Biochemist: The target is an antitoxin from Enterobacterales, possibly just one domain of it: MNSFTASEAKVQFGELISQAMREPVSITKNGRPKVVVMSWEDYNEIEALKLRYLRATLAHSIAQAERGELHDIDDVFSELTPDELSKAGKNQG

The starting minibinder is: MELTFGLGDGTVIVRLSEDGRVARLQLNNVSEEDRERVLRRARRLVEEAPDVTMRVREVGDSVVIELRANGSLRRMPAILMELAEDIVERSLRQ

A model of the two together, with the target as the first chain:
């Protein structure tokens, strides 16, 4: 990954943008990477990946709820209390 | 679980409890227009889900939307997913 110091980024802002459109660029402070500059397109791909992760996580929760509702003939019991869910979550940990 | 999404000049932090029954969307530095849109969408979705409750709190310049599944674990996750998809889709439009 190409990098610029903060001073270089300030002086060469146009070049920074041009490089970031092709691949992510880091901005360093005291020799350590602190900020990444990326294209709007790369940013959107990251946002899309976060959505896919959220969907996968929620799909597990929905699938678990569907199994509970299909196997529990007592609807009063199919709705776990917060305390019961807390214990179940800890045990599955 | 915690995920951060962009919305305009602000962010939306999505948190889900370990048991999957509580979700929080924290809107930081989100415009009044975008804030109202998210809230309106959430209210409409929750209105059709009697086993899901919604609470809205203002904390400083942030707004926190809390969704709680009081019954089935089916509807709250679906609502959360629709809200997250709407937030990202709006952000992508610029």
């Amino acid at each position: 990954m190409n990098s610029f110091t903060a001073s270089e980024a300030k002086v060469q802002f146009g070049e920074l943008i041009s490089q970031a459109m092709r691949e992510p660029v880091s901005i360093t402070k005291n020799g350590r990477p602190k900020v990444v500059v990326m294209s709007w397109e790369d940013y959107n791909e990251i946002e899309a990946l976060k959505l896919r992760y959220l969907r996968a996580t929620l799909a597990h929760s929905i699938a678990q709820a569907e199994r509970g509702e299909l196997h529990d003939i007592d609807d009063v019991f199919s709705e776990l209390t917060p305390d019961e869910l807390s214990k179940a979550g800890k045990n599955q940990g | 679980m915690e995920l951060t999404f962009g919305l305009g000049d602000g962010t939306v932090i999505v948190r889900l409890s370990e048991d999957g029954r509580v979700a929080r969307l924290q809107l930081n530095n989100v415009s009044e227009e975008d804030r109202e849109r998210v809230l309106r969408r959430a209210r409409r979705l929750v209105e059709e889900a009697p086993d899901v409750t919604m609470r809205v709190r203002e904390v400083g310049d942030s707004v926190v939307i809390e969704l709680r599944a009081n019954g089935s674990l089916r509807r709250m996750p679906a609502i959360l997913m629709e809200l997250a998809e709407d937030i990202v889709e709006r952000s992508l439009r610029q």

Structural biologist: Every structure and effect on binding here is a computer prediction rather than a measurement.

Biochemist: The first variant is Met1Ser/Phe5Val, in the binder's first strand. What do the original residues touch?

Structural biologist: Met1 rests on the target's Tyr53, Leu54 and Thr57, and Phe5 on its Lys50 and Leu51. The modelled interface deteriorates sharply, leaving no reliable binding arrangement. Both swaps remove nonpolar bulk, which probably matters, but their effects can't be separated.

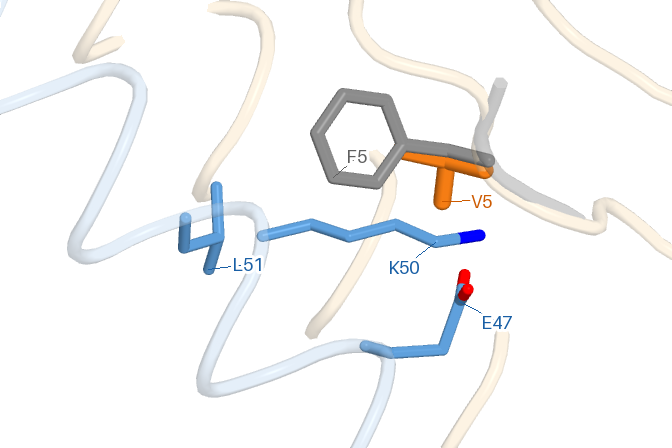
Phe5Val near the target's Glu47, Lys50 and Leu51, with the old side chain gray, the new one orange and target residues blue. In every panel, a dashed line is a polar contact in that particular model; the description keeps to bonds found in a majority of the models.

Biochemist: Back on the starting design, what about Leu73Ile in the second helix?

Structural biologist: Leu73 grazes the target's Ser61, Ile62 and Ala65. The swap is expected to hurt. Isoleucine settles against Ala65, while the binder's Met1 loses the target's Tyr53, so the altered branching may disturb the fit farther away.

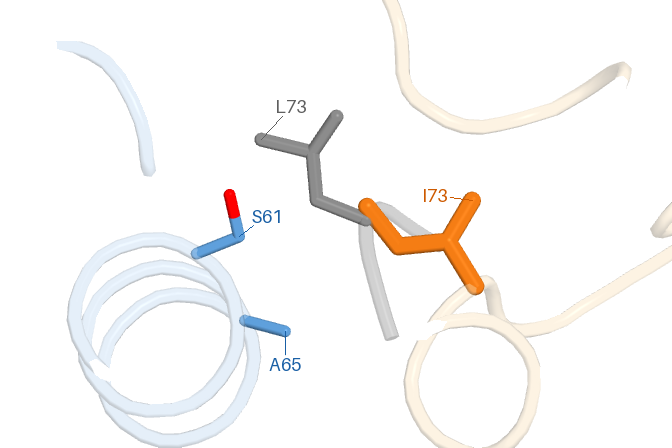
Leu73Ile with the target's Ser61 and Ala65.

Biochemist: And Met1Ile/Ser91Lys?

Structural biologist: Met1 covers the target's Tyr53, Leu54 and Thr57; Ser91, in the second helix, only skims its Trp40 and Tyr43. This variant underperforms in silico. Lys91 lies against the target's Tyr43 and Glu47, hydrogen-bonding to the first and forming a salt bridge with the second, but Ile1 misses Leu54. Lost nonpolar contact may outweigh the polar gains.

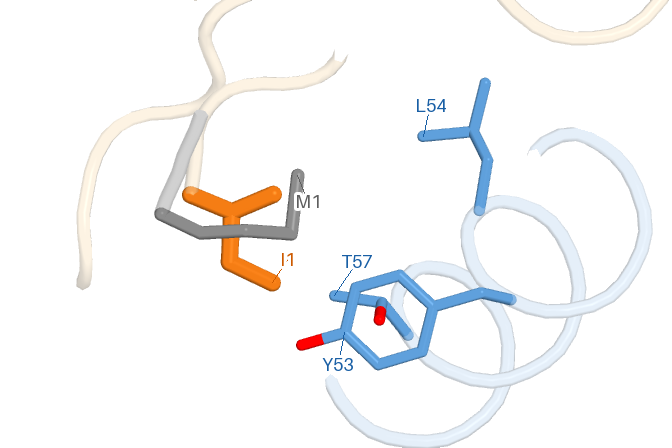
Met1Ile with the target's Tyr53, Leu54 and Thr57.

Biochemist: What does Leu80Glu do?

Structural biologist: Leu80, in the second helix, sits against the target's Leu58. The swap is predicted to be very harmful, and no dependable pose emerges. Burying a charge against leucine likely costs hydration with nothing to repay it.

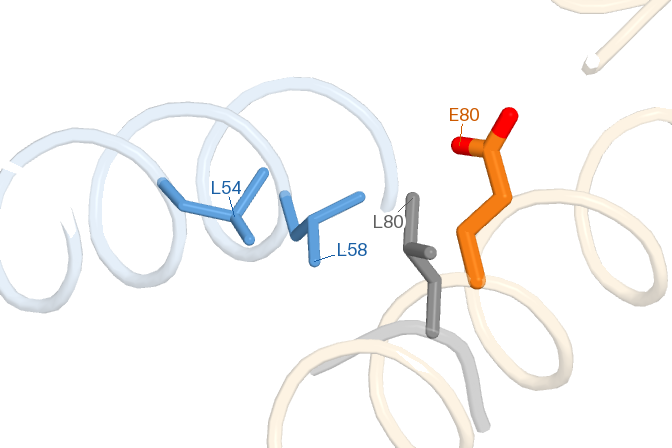
Leu80Glu near the target's Leu54 and Leu58.

Biochemist: Farther along that helix, Ala84Leu/Glu85Ser?

Structural biologist: Ala84 brushes the target's Leu51 and Leu54; Glu85 touches its Leu51 and forms a salt bridge with its Arg55. The modelled interface deteriorates badly, with no trustworthy placement. Leucine might crowd a tight space, though Glu85 changes too.

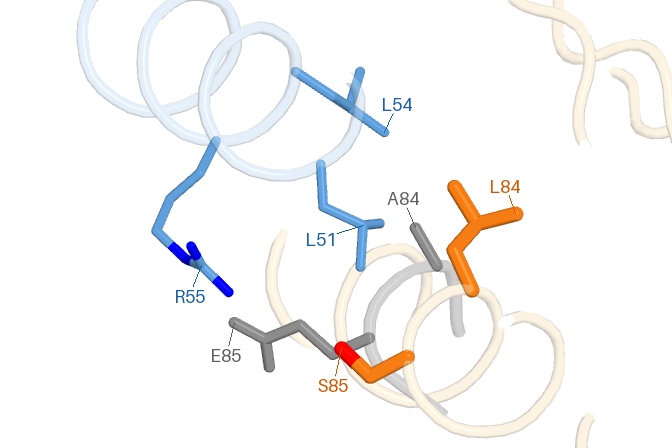
Ala84Leu/Glu85Ser near the target's Leu51, Leu54 and Arg55.

Biochemist: How about Arg74Val/Glu85Lys, in the same helix?

Structural biologist: Arg74 lightly touches the target's Ile62 and Glu66, while Glu85 meets its Leu51 and Arg55. The pair is expected to hurt. Val74 makes no lasting contact, and Lys85 keeps Leu51 but brings positive charge close to Arg55. Repulsion is plausible, as is a cost from losing Arg74.

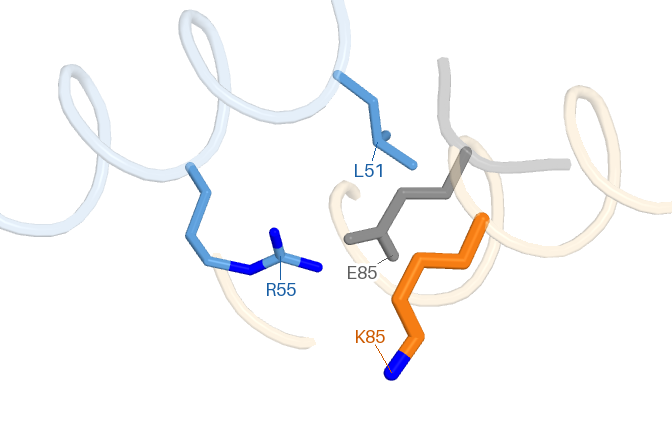
Glu85Lys with the target's Leu51 and Arg55.

Biochemist: And Asn70Arg/Leu80Phe?

Structural biologist: Asn70, in a loop, has no stable target contact; Leu80 leans on the target's Leu58. The variant underperforms in silico. Arg70 doesn't engage either, and Phe80 retains Leu58. The ring may fit less well, but the contacts don't settle it.

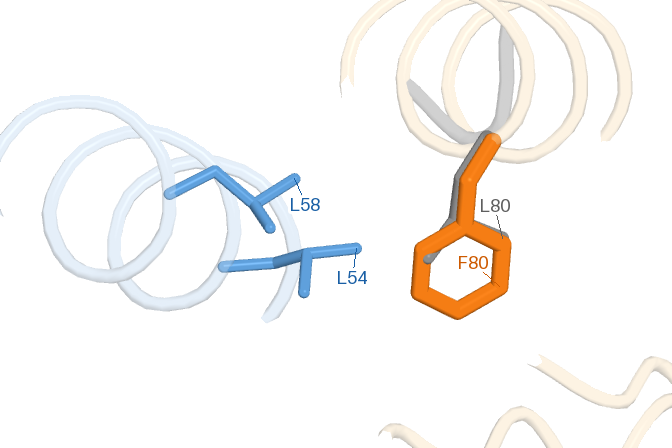
Leu80Phe with the target's Leu54 and Leu58.

Biochemist: What happens with Asp9Arg/Leu92Arg?

Structural biologist: Asp9 is a loop residue with no firm target contact, and Leu92, near the second helix's end, touches the target's Asn44. The modelled interface improves, making this the running best. Arg9 stays unengaged and Arg92 keeps Asn44. Added positive charge might suit the acidic residues around that end of the site, but no new salt bridge appears, and neither swap can take sole credit.

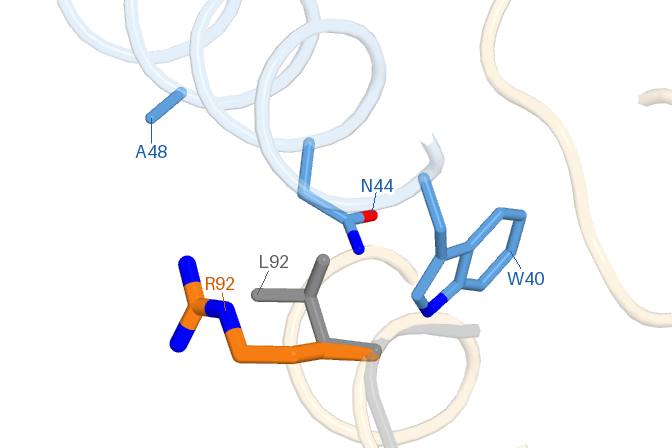
Leu92Arg with the target's Trp40, Asn44 and Ala48.

Biochemist: With both arginines carried forward, how does Leu73Ile fare?

Structural biologist: Here Leu73 rests on the target's Ala65. This time the swap is predicted to be harmless, and isn't kept. Isoleucine reaches the target's Ile62 as well as Ala65, for no evident gain. Its effect seems to depend on the surrounding design.

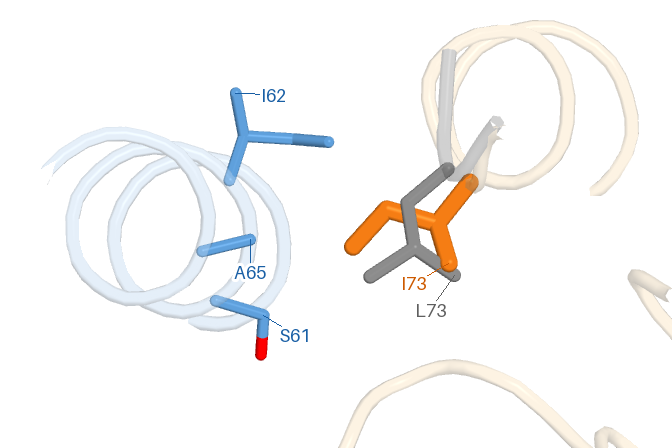
Leu73Ile with the target's Ser61, Ile62 and Ala65.

Biochemist: And Arg93Ala, near the binder's C-terminus?

Structural biologist: Arg93 has no persistent target contact. The modelled interface is essentially unchanged, so the running best stands. Alanine makes no contact either, suggesting this side chain contributes little.

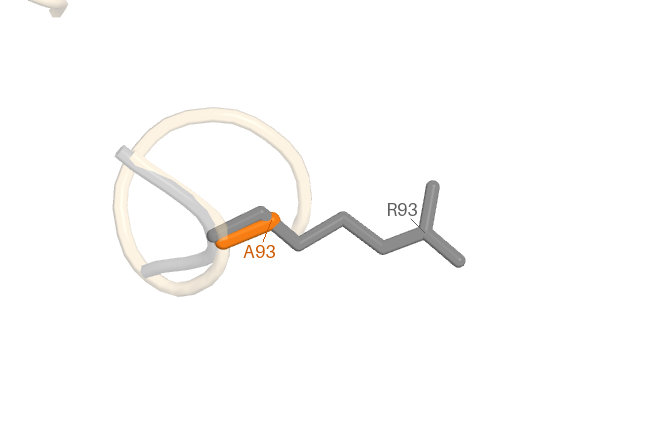
Arg93Ala, with no target residue close enough to draw.

Biochemist: What about Glu48Ser, in the binder's first helix?

Structural biologist: Glu48 doesn't engage the target. The variant outperforms the running best in silico and replaces it. Serine doesn't engage either, but the binder's Leu73 gains the target's Ser61, and its Leu80 gains the target's Leu54. The effect looks indirect, perhaps a small adjustment in how the second helix sits.

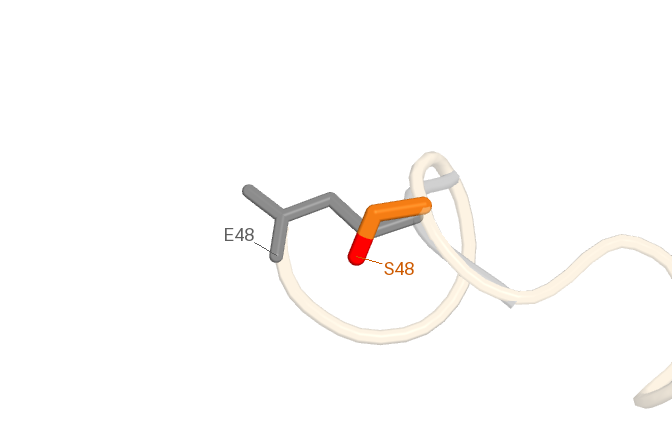
Glu48Ser, with no target residue near enough to show.

Biochemist: Building on that, Phe5Gln?

Structural biologist: Phe5 lies against the target's Lys50 and Leu51. The swap is expected to hurt greatly, and the binder finds no convincing position. A polar amide is probably a poor substitute for a ring covering leucine and lysine's hydrocarbon stem.

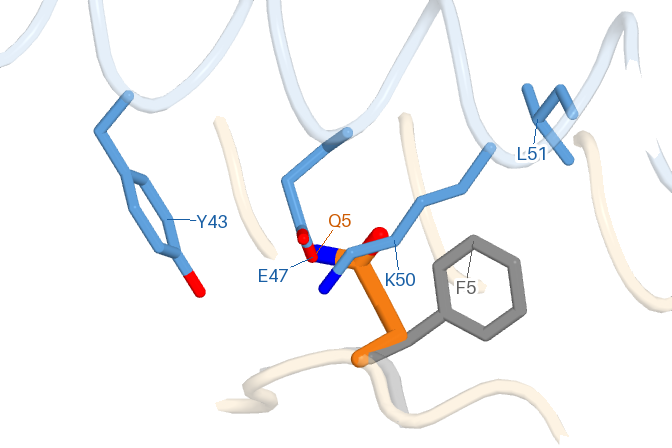
Phe5Gln near the target's Tyr43, Glu47, Lys50 and Leu51.

Biochemist: And Leu73Val?

Structural biologist: Leu73 now spans the target's Ser61, Ile62 and Ala65. The swap is predicted to be harmful. Valine only grazes Ala65, the binder shifts, and its Leu80 loses the target's Leu54. Valine seems too short to steady this end of the helix.

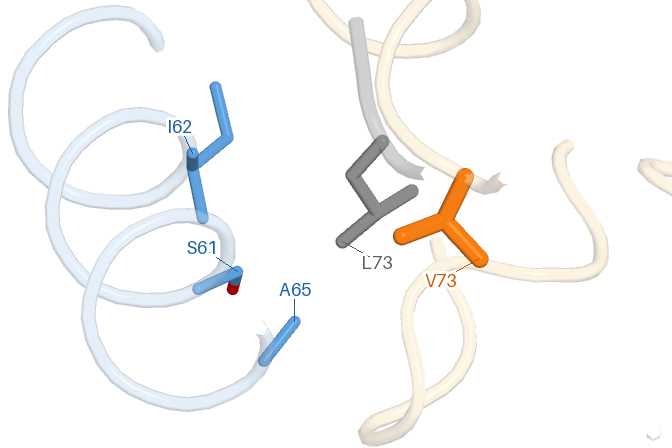
Leu73Val with the target's Ser61, Ile62 and Ala65.

Biochemist: What does Phe5Tyr do?

Structural biologist: Again, Phe5 covers the target's Lys50 and Leu51. The variant underperforms by a wide margin in silico. Tyrosine keeps both and hydrogen-bonds to the Lys50 backbone, while the binder's Leu73 loses the target's Ser61. Accommodating the hydroxyl may strain the fit, though these contacts hardly explain so large a drop.

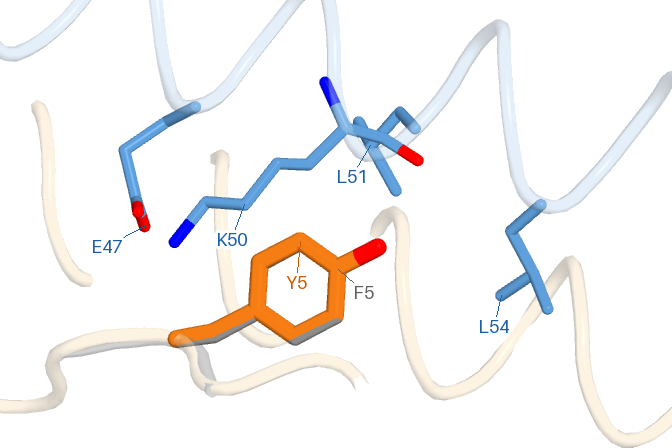
Phe5Tyr with the target's Glu47, Lys50, Leu51 and Leu54.

Biochemist: How about Pro77Ala, in the second helix?

Structural biologist: Pro77 touches the target's Leu58 and Ile62. The swap is expected to help, and joins the running best. Alanine keeps only Leu58, but the binder's Arg74 now lies against Ile62. Alanine restores the backbone hydrogen-bond donor that proline lacks, which may let the helix seat better.

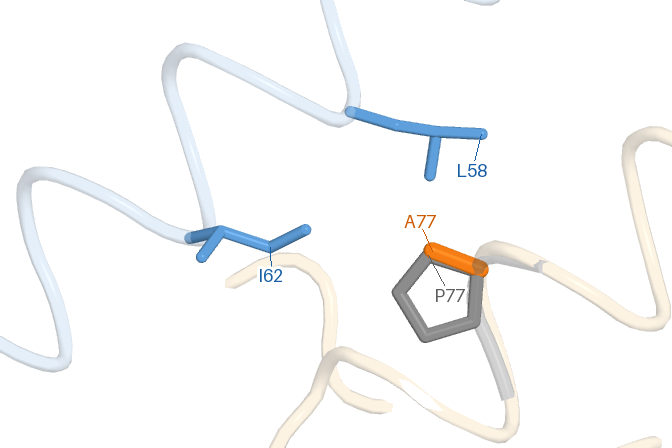
Pro77Ala with the target's Leu58 and Ile62.

Biochemist: On that background, Glu85Ile?

Structural biologist: Glu85 still touches the target's Leu51 and pairs with its Arg55. The swap is predicted to be harmless, but isn't adopted. Isoleucine keeps Leu51 without the salt bridge, so that bridge appears dispensable.

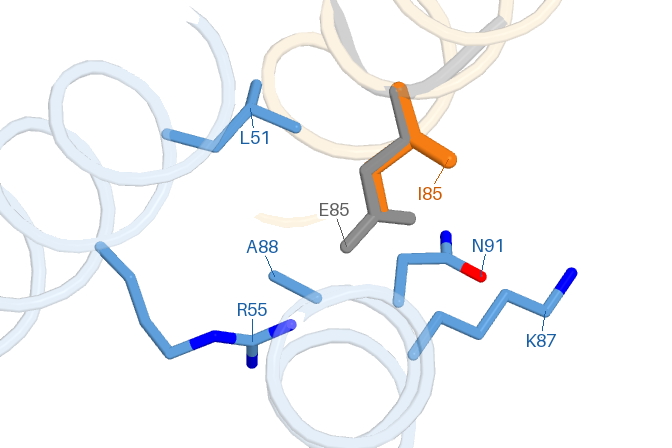
Glu85Ile with the target's Leu51, Arg55, Lys87, Ala88 and Asn91.

Biochemist: And Thr53Ser, in the binder's fourth strand?

Structural biologist: Thr53 has no sustained target contact. The variant performs about equally in silico, leaving the running best in place. Serine also stays clear, so the lost methyl group presumably matters little.

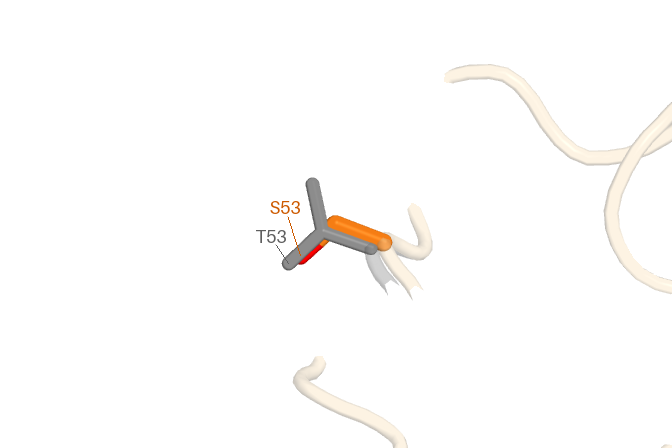
Thr53Ser, with no target residue within drawing range.

Biochemist: What about Glu85Ala?

Structural biologist: It replaces the same partner of the target's Leu51 and Arg55. The modelled interface holds steady, and Glu85 stays. Alanine has no salt bridge and only brushes Leu51. That tolerance hints that Ala84Leu was the main problem in Ala84Leu/Glu85Ser, although the background differed.

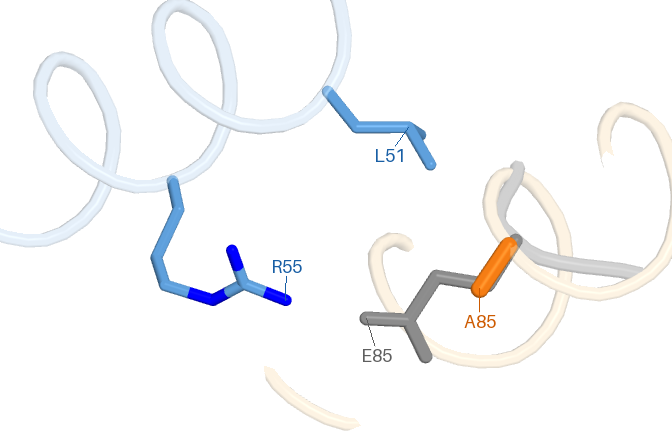
Glu85Ala with the target's Leu51 and Arg55.

Biochemist: And Ser72Pro, in the loop before the second helix?

Structural biologist: Ser72 skims the target's Glu66. The swap is expected to make little difference and isn't retained. Proline gives up that faint contact, which probably contributed little.

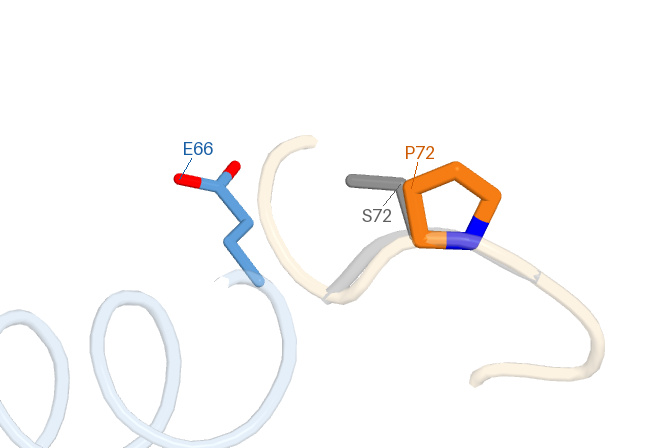
Ser72Pro with the target's Glu66.

Biochemist: Which design comes out best overall?

Structural biologist: The one carrying Asp9Arg/Glu48Ser/Pro77Ala/Leu92Arg, which far outperforms the start in silico and has a confidently predicted interface: MELTFGLGRGTVIVRLSEDGRVARLQLNNVSEEDRERVLRRARRLVESAPDVTMRVREVGDSVVIELRANGSLRRMAAILMELAEDIVERSRRQ

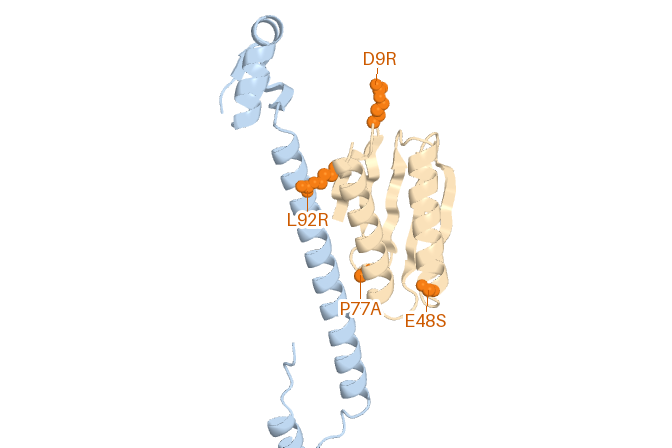
The final complex, with the target pale blue, the binder pale orange and side chains that differ from the start as orange spheres.

Biochemist: So what does this target want from a binder?

Structural biologist: The predictions favor nonpolar cover along its helical surface, especially Leu51, Leu54 and Leu58. On the binder's first strand, Met1 and Leu3 cover the target's Tyr53 and Leu54, Phe5 covers Lys50 and Leu51, and Thr4 and Gly6 make backbone hydrogen bonds to Lys50 and Glu47. Phenylalanine is strongly favored at position 5, even over tyrosine.

From the second helix, Leu80 and Met81 cover the target's Leu54 and Leu58, and Val88 its Leu51; the second strand's Leu16 also meets Leu58. Position 73 favors leucine's reach toward the target's Ser61, Ile62 and Ala65, and position 77 favors alanine over proline. At the edges, the binder's Arg74 forms a salt bridge with Glu66 and its Arg92 touches Asn44, while position 85 tolerates glutamate, isoleucine or alanine.

In the binder, the predictions argue against polar groups at 5, negative charge at 80 and valine at 73. Less certainly, since these came in paired swaps, they discourage replacing Met1, enlarging Ala84 or Leu80, and placing positive charge beside the target's Arg55.